The binder covers a patch on a cyclophilin-like domain-containing protein from the Terrabacteria group, where strands and loops present a mixture of aliphatic, aromatic and acidic side chains. The binder is a 76-residue minibinder that meets this surface with its third and fourth helices.

Target sequence: MRLRVVIGDTTLTGRLFDNATARDLASQLPMTLTFGDLHGVEKGAPLPRKLSVDGMPAGDDPQVGDLGYWAPDGNLVLYYGDVAYWNGIMRIGHLDGDMDALATLSGDFSATVELVG

Starting binder sequence: MEGKIKIDGEWYTEEEAKELVAKKAKETFTLKQFAEFAKDKSKAVEALAKQFKFDDERDFFLMVDELMRVAKEALQ

The predicted pose of the binder on its target:
């Protein structure tokens, strides 16, 4: 399942994984969300509701470029640096290419998340 | 336990946690590694996660910032 994240003139493309949390996100797309930086390694946006975590592991150690879900707070997360393993991280997708576009953004930004064809 | 940080199953004040991290860093890392930590947060994240287990992500990143501060100070 292909997805894109549109930030002004920049478009990041990627895929959603085949898991319950990713499918629950996909059922609500498209969405426009406000992302903010966390710790200089990730961009997070609160979702309008929490997603299902049925069948998901307790946590994960996401890769740079992953799309994740932070279950404790109900946030969609774009990882552009290393965060190590945490219970509550659900890996739900992966963005193509490098994350330089995310790493250079300062402040909050609006992005539209949508399925591609 | 407000103001306390849990590291490897033990509770510390913020000041105690910073001292623990600083002491471990000076015992463990070379100046070349400190140069890496000072300029690349992902390197500091990786290094700190190998040395200590944290229960709370916010506490972990507070100590990543301390490791980077210690590294910058050692390079002066």

All structures and binding outcomes here are computational predictions, and none has been measured. Each step edits the parent, meaning the best design so far, and is compared with it.

## Step 1: Phe61Tyr

Binder Phe61, in helix 4, rests against target His39, Val41 and Val83. Adding a hydroxyl is predicted to destabilize the complex. The variant has no reliable pose, but a polar ring tip may suit these largely nonpolar neighbors poorly.

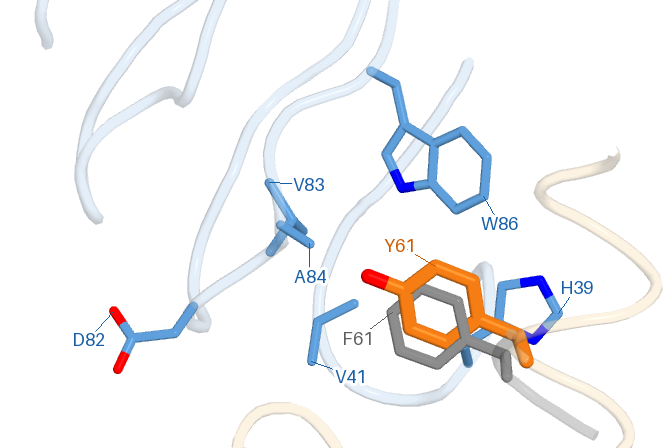
Phe61Tyr near target His39, Val41 and Val83, with the old side chain gray, the new one orange and target residues blue. These views use one predicted model apiece and draw its polar contacts as dashes; the description keeps to bonds found in a majority of the models.

## Step 2: Glu46Lys

Binder Glu46, in helix 3, only grazes target Asp82. The lysine variant scores far above the parent and replaces it. Lys46 lies against Asp82 in a salt bridge, and binder Ser42 gains a hydrogen bond to the same aspartate. Replacing a like charge with a complementary one probably secures this helix to the target loop.

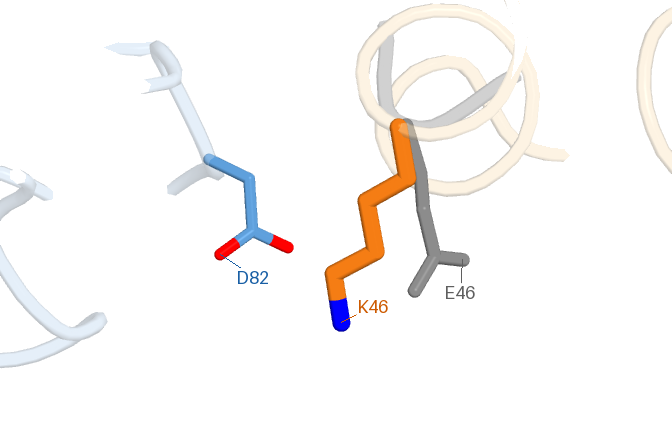
Glu46Lys beside target Asp82.

## Step 3: Val45Lys+Phe61Tyr

Binder Val45, in helix 3, sits against target Asp82 and Val83, while Phe61 meets target His39, Val41 and Val83. The paired edits are computed to be strongly unfavorable. No dependable pose emerges; burying a lysine charge may add to the cost of the tyrosine.

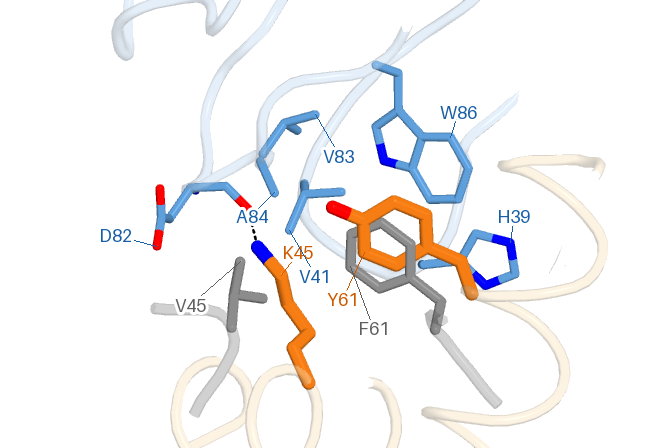
Val45Lys+Phe61Tyr with target His39, Val41, Asp82 and Val83.

## Step 4: Val45Trp

Tryptophan replaces the binder valine that contacts target Asp82 and Val83. This variant is predicted to bind far worse. Its placement is uncertain, but an indole is plausibly too large for the space between helix and loop.

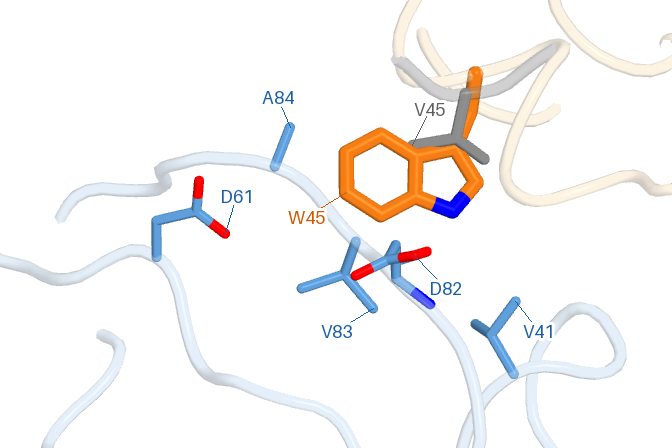
Val45Trp laid onto the parent's pose, near target Asp82, Val83 and Ala84.

## Step 5: Ser42Thr+Val45Trp

In binder helix 3, Ser42 hydrogen-bonds to target Asp82, and Val45 touches that residue and Val83. Together the edits score far below the parent. The complex cannot be modelled with confidence, and since tryptophan alone is already costly, the threonine's effect is unknown.

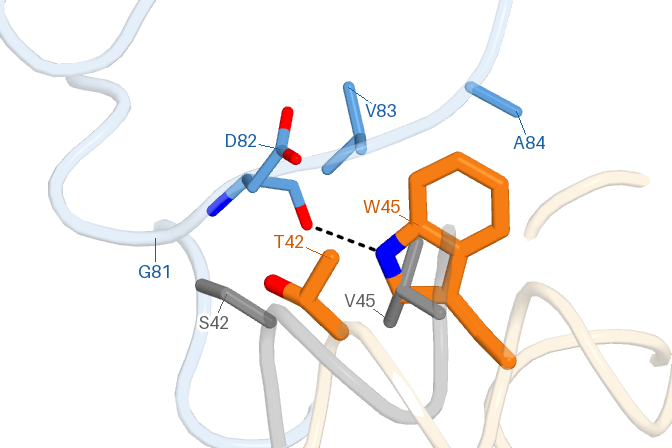
Ser42Thr+Val45Trp along target Gly81, Asp82, Val83 and Ala84.

## Step 6: Arg58Asp

Binder Arg58, in helix 4, makes marginal contact with target His39. Aspartate is predicted to stabilize the complex and is carried forward. Asp58 forms a hydrogen bond with His39, suggesting that a short carboxylate is better placed to meet the imidazole than a long, positive side chain.

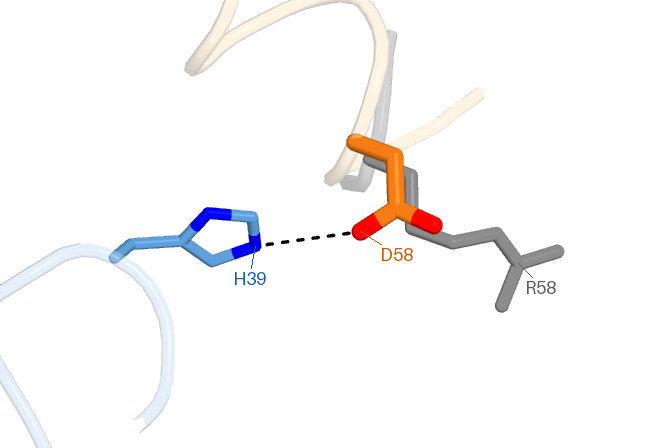
Arg58Asp beside target His39.

## Step 7: Phe61Tyr

Tyrosine again replaces the binder ring lying on target His39, Val41 and Val83, now in a parent carrying Lys46 and Asp58. The computed effect is strongly unfavorable. Tyr61 keeps His39 and Val41 but loses Val83. Binder Lys46 gains a salt bridge to target Asp61 and a hydrogen bond to the Val83 backbone. However, binder Lys41 and Val45 lose their packing against target Val41 and Asp82, respectively, and binder Ser42 loses a hydrogen bond to Asp82. Accommodating the hydroxyl appears to shift the wider interface.

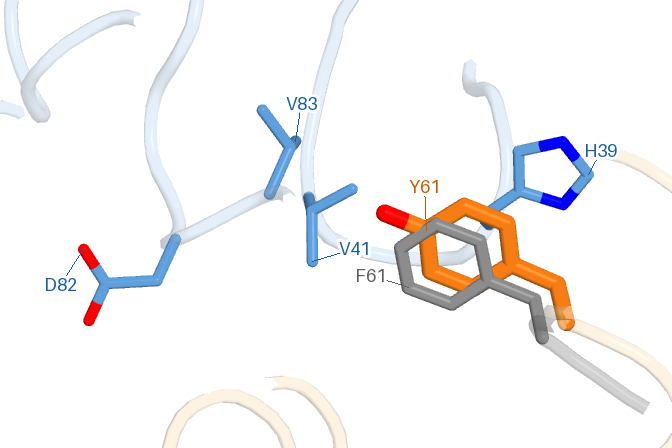
Phe61Tyr with target His39, Val41, Asp82 and Val83.

## Step 8: Phe60Tyr

Binder Phe60, in helix 4, leans on target Trp86. With tyrosine here, the design scores below the parent. The Trp86 contact persists, so the contacts do not explain the decline.

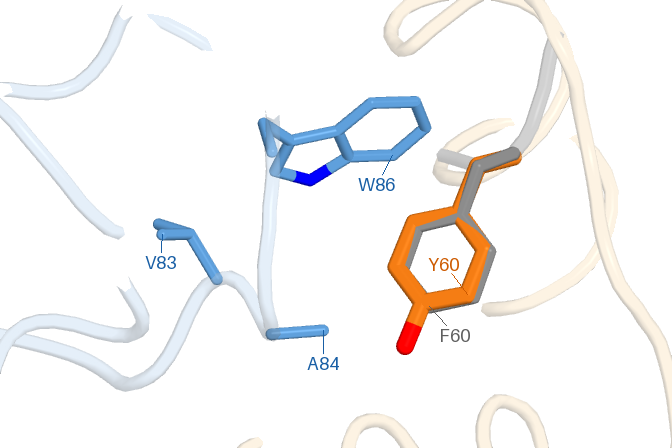
Phe60Tyr near target Val83, Ala84 and Trp86.

## Step 9: Phe61Leu

Leucine takes the place of the binder ring that touches target His39, Val41 and Val83. The edit is predicted to destabilize the complex greatly. No trustworthy pose is obtained, but a smaller, branched side chain probably cannot cover the same surface as the flat ring.

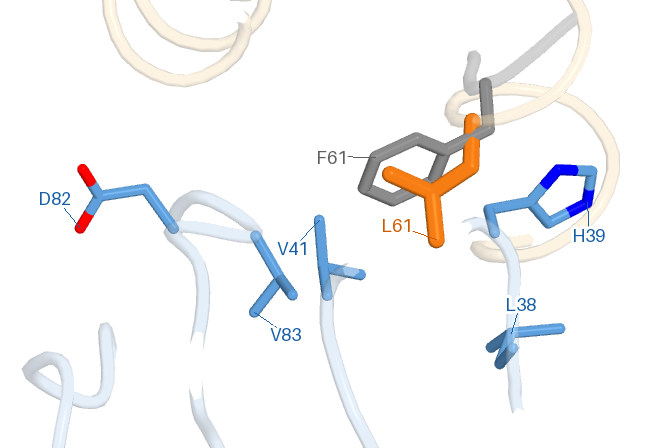
Phe61Leu among target Leu38, His39, Val41 and Val83.

## Step 10: Asp56Trp

Asp56 lies in a binder loop and just brushes target Trp86. The tryptophan variant is predicted to bind worse. Despite its size, Trp56 makes equally little contact, leaving no evident cause at the interface.

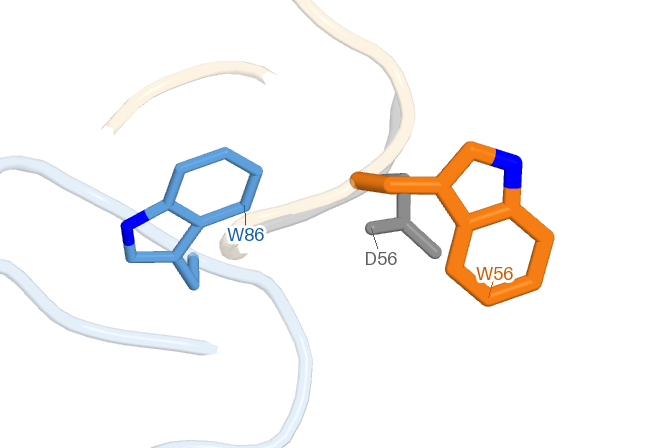
Asp56Trp near target Trp86.

## Step 11: Phe60Val

Valine replaces the binder phenylalanine resting on target Trp86. The variant scores far below the parent. Its pose is unresolved, though valine is likely too short to reproduce the contact between the rings.

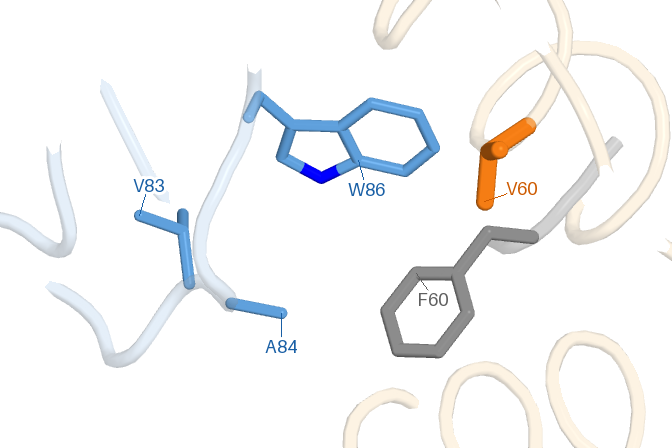
Phe60Val with target Val83, Ala84 and Trp86.

## Step 12: Val45Gly

This edit removes the binder side chain that meets target Asp82 and Val83. It is computed to be highly unfavorable, and no reliable pose results. Glycine may both leave a gap and loosen helix 3.

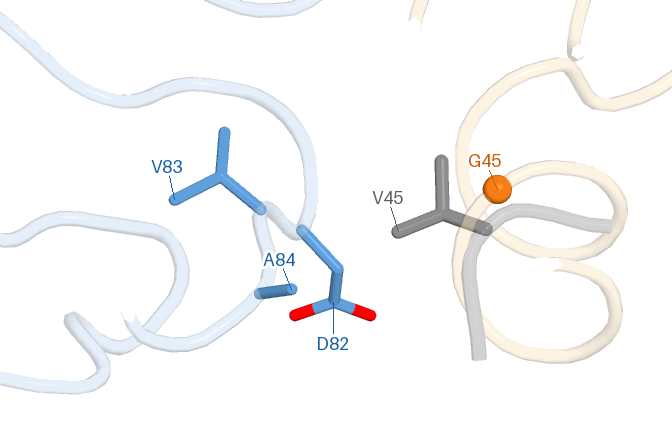
Val45Gly beside target Asp82, Val83 and Ala84.

## Step 13: Ser42Arg

Binder Ser42 nestles against target Asp82, hydrogen-bonding to its backbone and side chain. With arginine, predicted binding is far worse. The arrangement is uncertain, but so long a side chain probably cannot preserve these close bonds.

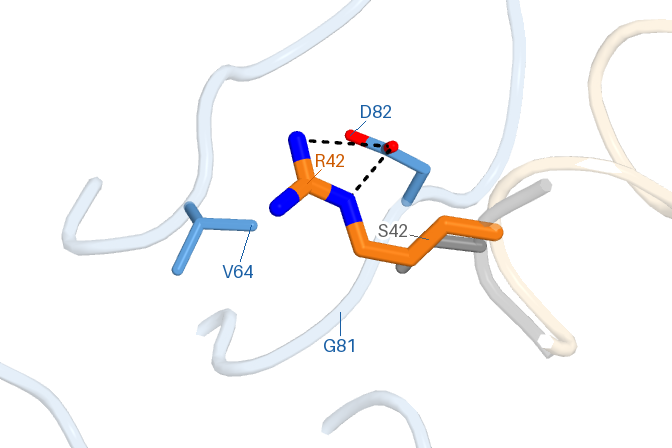
Ser42Arg near target Val64, Gly81 and Asp82.

## Step 14: Lys32Glu+Glu57Arg

Binder Lys32, in helix 2, has no persistent target contact; Glu57, in helix 4, touches target Trp86 and lies near the like charge of target Glu42. The variant is predicted to bind better and becomes the parent. Arg57 forms a salt bridge with Glu42 and lies against target Trp70 as well as Trp86, while binder Glu32 stays unengaged. Turning repulsion into attraction at position 57 is the likely explanation, although neither edit is tested alone.

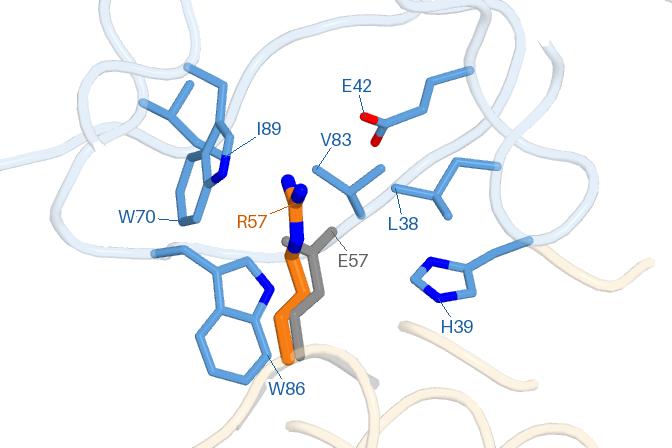
Glu57Arg with target Glu42, Trp70 and Trp86.

## Step 15: Val45Phe

A phenyl ring is introduced where binder Val45 contacts target Asp82 and Val83. A large destabilization of the complex is predicted. No pose can be assigned confidently, but the result fits a site that tolerates little departure from valine's size.

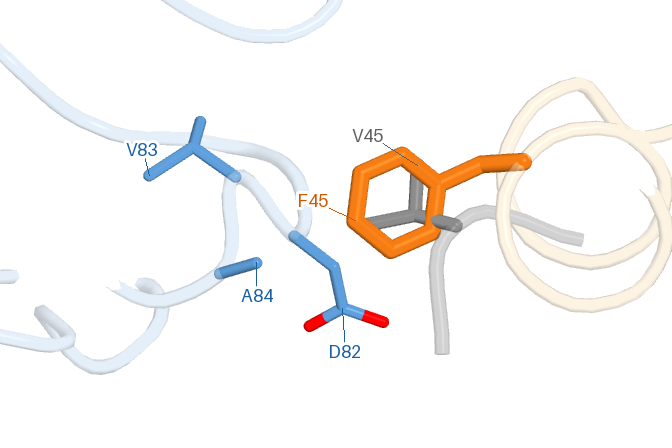
Val45Phe near target Asp82, Val83 and Ala84.

## Step 16: Arg57Leu+Asp58Tyr

Binder Arg57 pairs with target Glu42 and touches Trp70 and Trp86, while binder Asp58 hydrogen-bonds to target His39. The double edit scores far below the parent. Leu57 contacts both tryptophans and His39, but the salt bridge is gone, and Tyr58 scarcely reaches His39. Nonpolar contact apparently cannot repay the lost polar interactions, though the edits' shares are not separable.

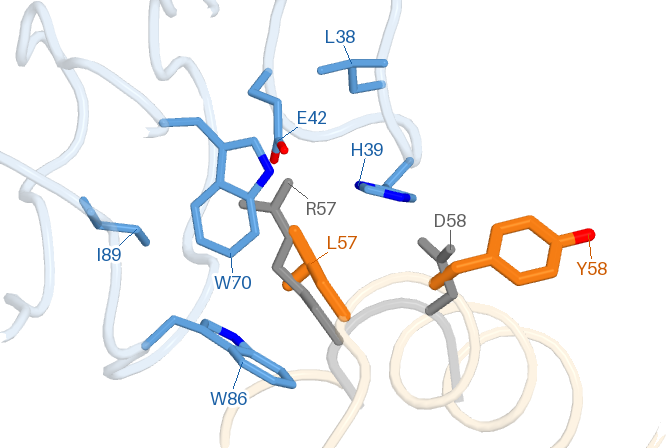
Arg57Leu+Asp58Tyr with target His39, Glu42, Trp70 and Trp86.

## Step 17: Asp56Val+Phe61Trp

Binder Asp56 skims target Trp86, and binder Phe61 covers target His39, Val41 and Val83. This combination is computed to be unfavorable. Val56 remains peripheral, Trp61 keeps the phenylalanine's partners, and binder Phe60 gains contact with target Ala84, but binder Asp58 loses its hydrogen bond to His39. The larger ring may disturb that bond, though the loop edit could also contribute.

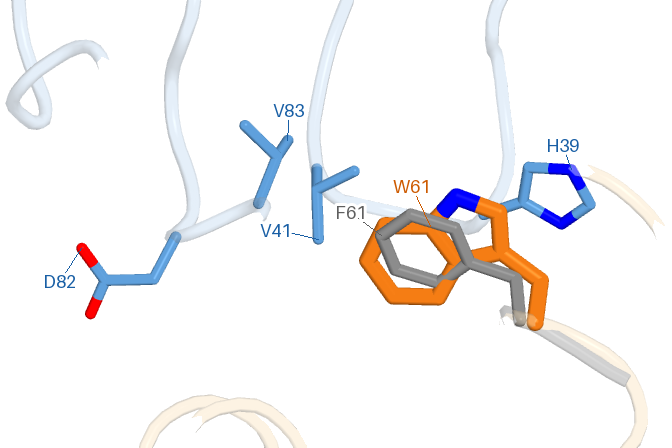
Phe61Trp with target His39, Val41, Asp82 and Val83.

## The final design and the target's preferences

The best design is that of step 14, which carries Lys32Glu+Glu46Lys+Glu57Arg+Arg58Asp and is predicted to bind far better than the start.

Final binder sequence: MEGKIKIDGEWYTEEEAKELVAKKAKETFTLEQFAEFAKDKSKAVKALAKQFKFDDRDDFFLMVDELMRVAKEALQ

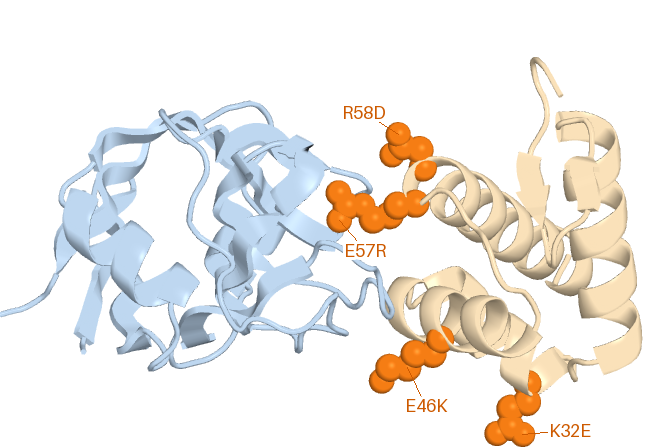
The whole final complex, with the target pale blue, the binder pale orange and side chains that differ from the start as orange spheres.

The predictions favor a closely fitted nonpolar center flanked by complementary polar groups. On binder helix 3, this means a compact valine at 45 against target Asp82 and Val83, with a small hydrogen-bonding serine at 42 and a positive lysine at 46 both engaging Asp82. Binder Lys41, which is never varied, bonds to the backbone of target His39 and rests on Val41. On helix 4, phenylalanine is preferred both at 60, against target Trp86, and at 61, against target His39, Val41 and Val83. Arginine at 57 suits target Glu42 and the nearby tryptophans, and aspartate at 58 gives target His39 a hydrogen-bond partner.

The predictions disfavor acidic residues facing target Asp82 or Glu42, aromatic bulk or glycine at binder position 45, arginine at 42 and tryptophan at 56. They also argue against trading the charged pair at 57 and 58 for more hydrophobic residues, and against adding a hydroxyl to, or removing the ring from, Phe60 or Phe61.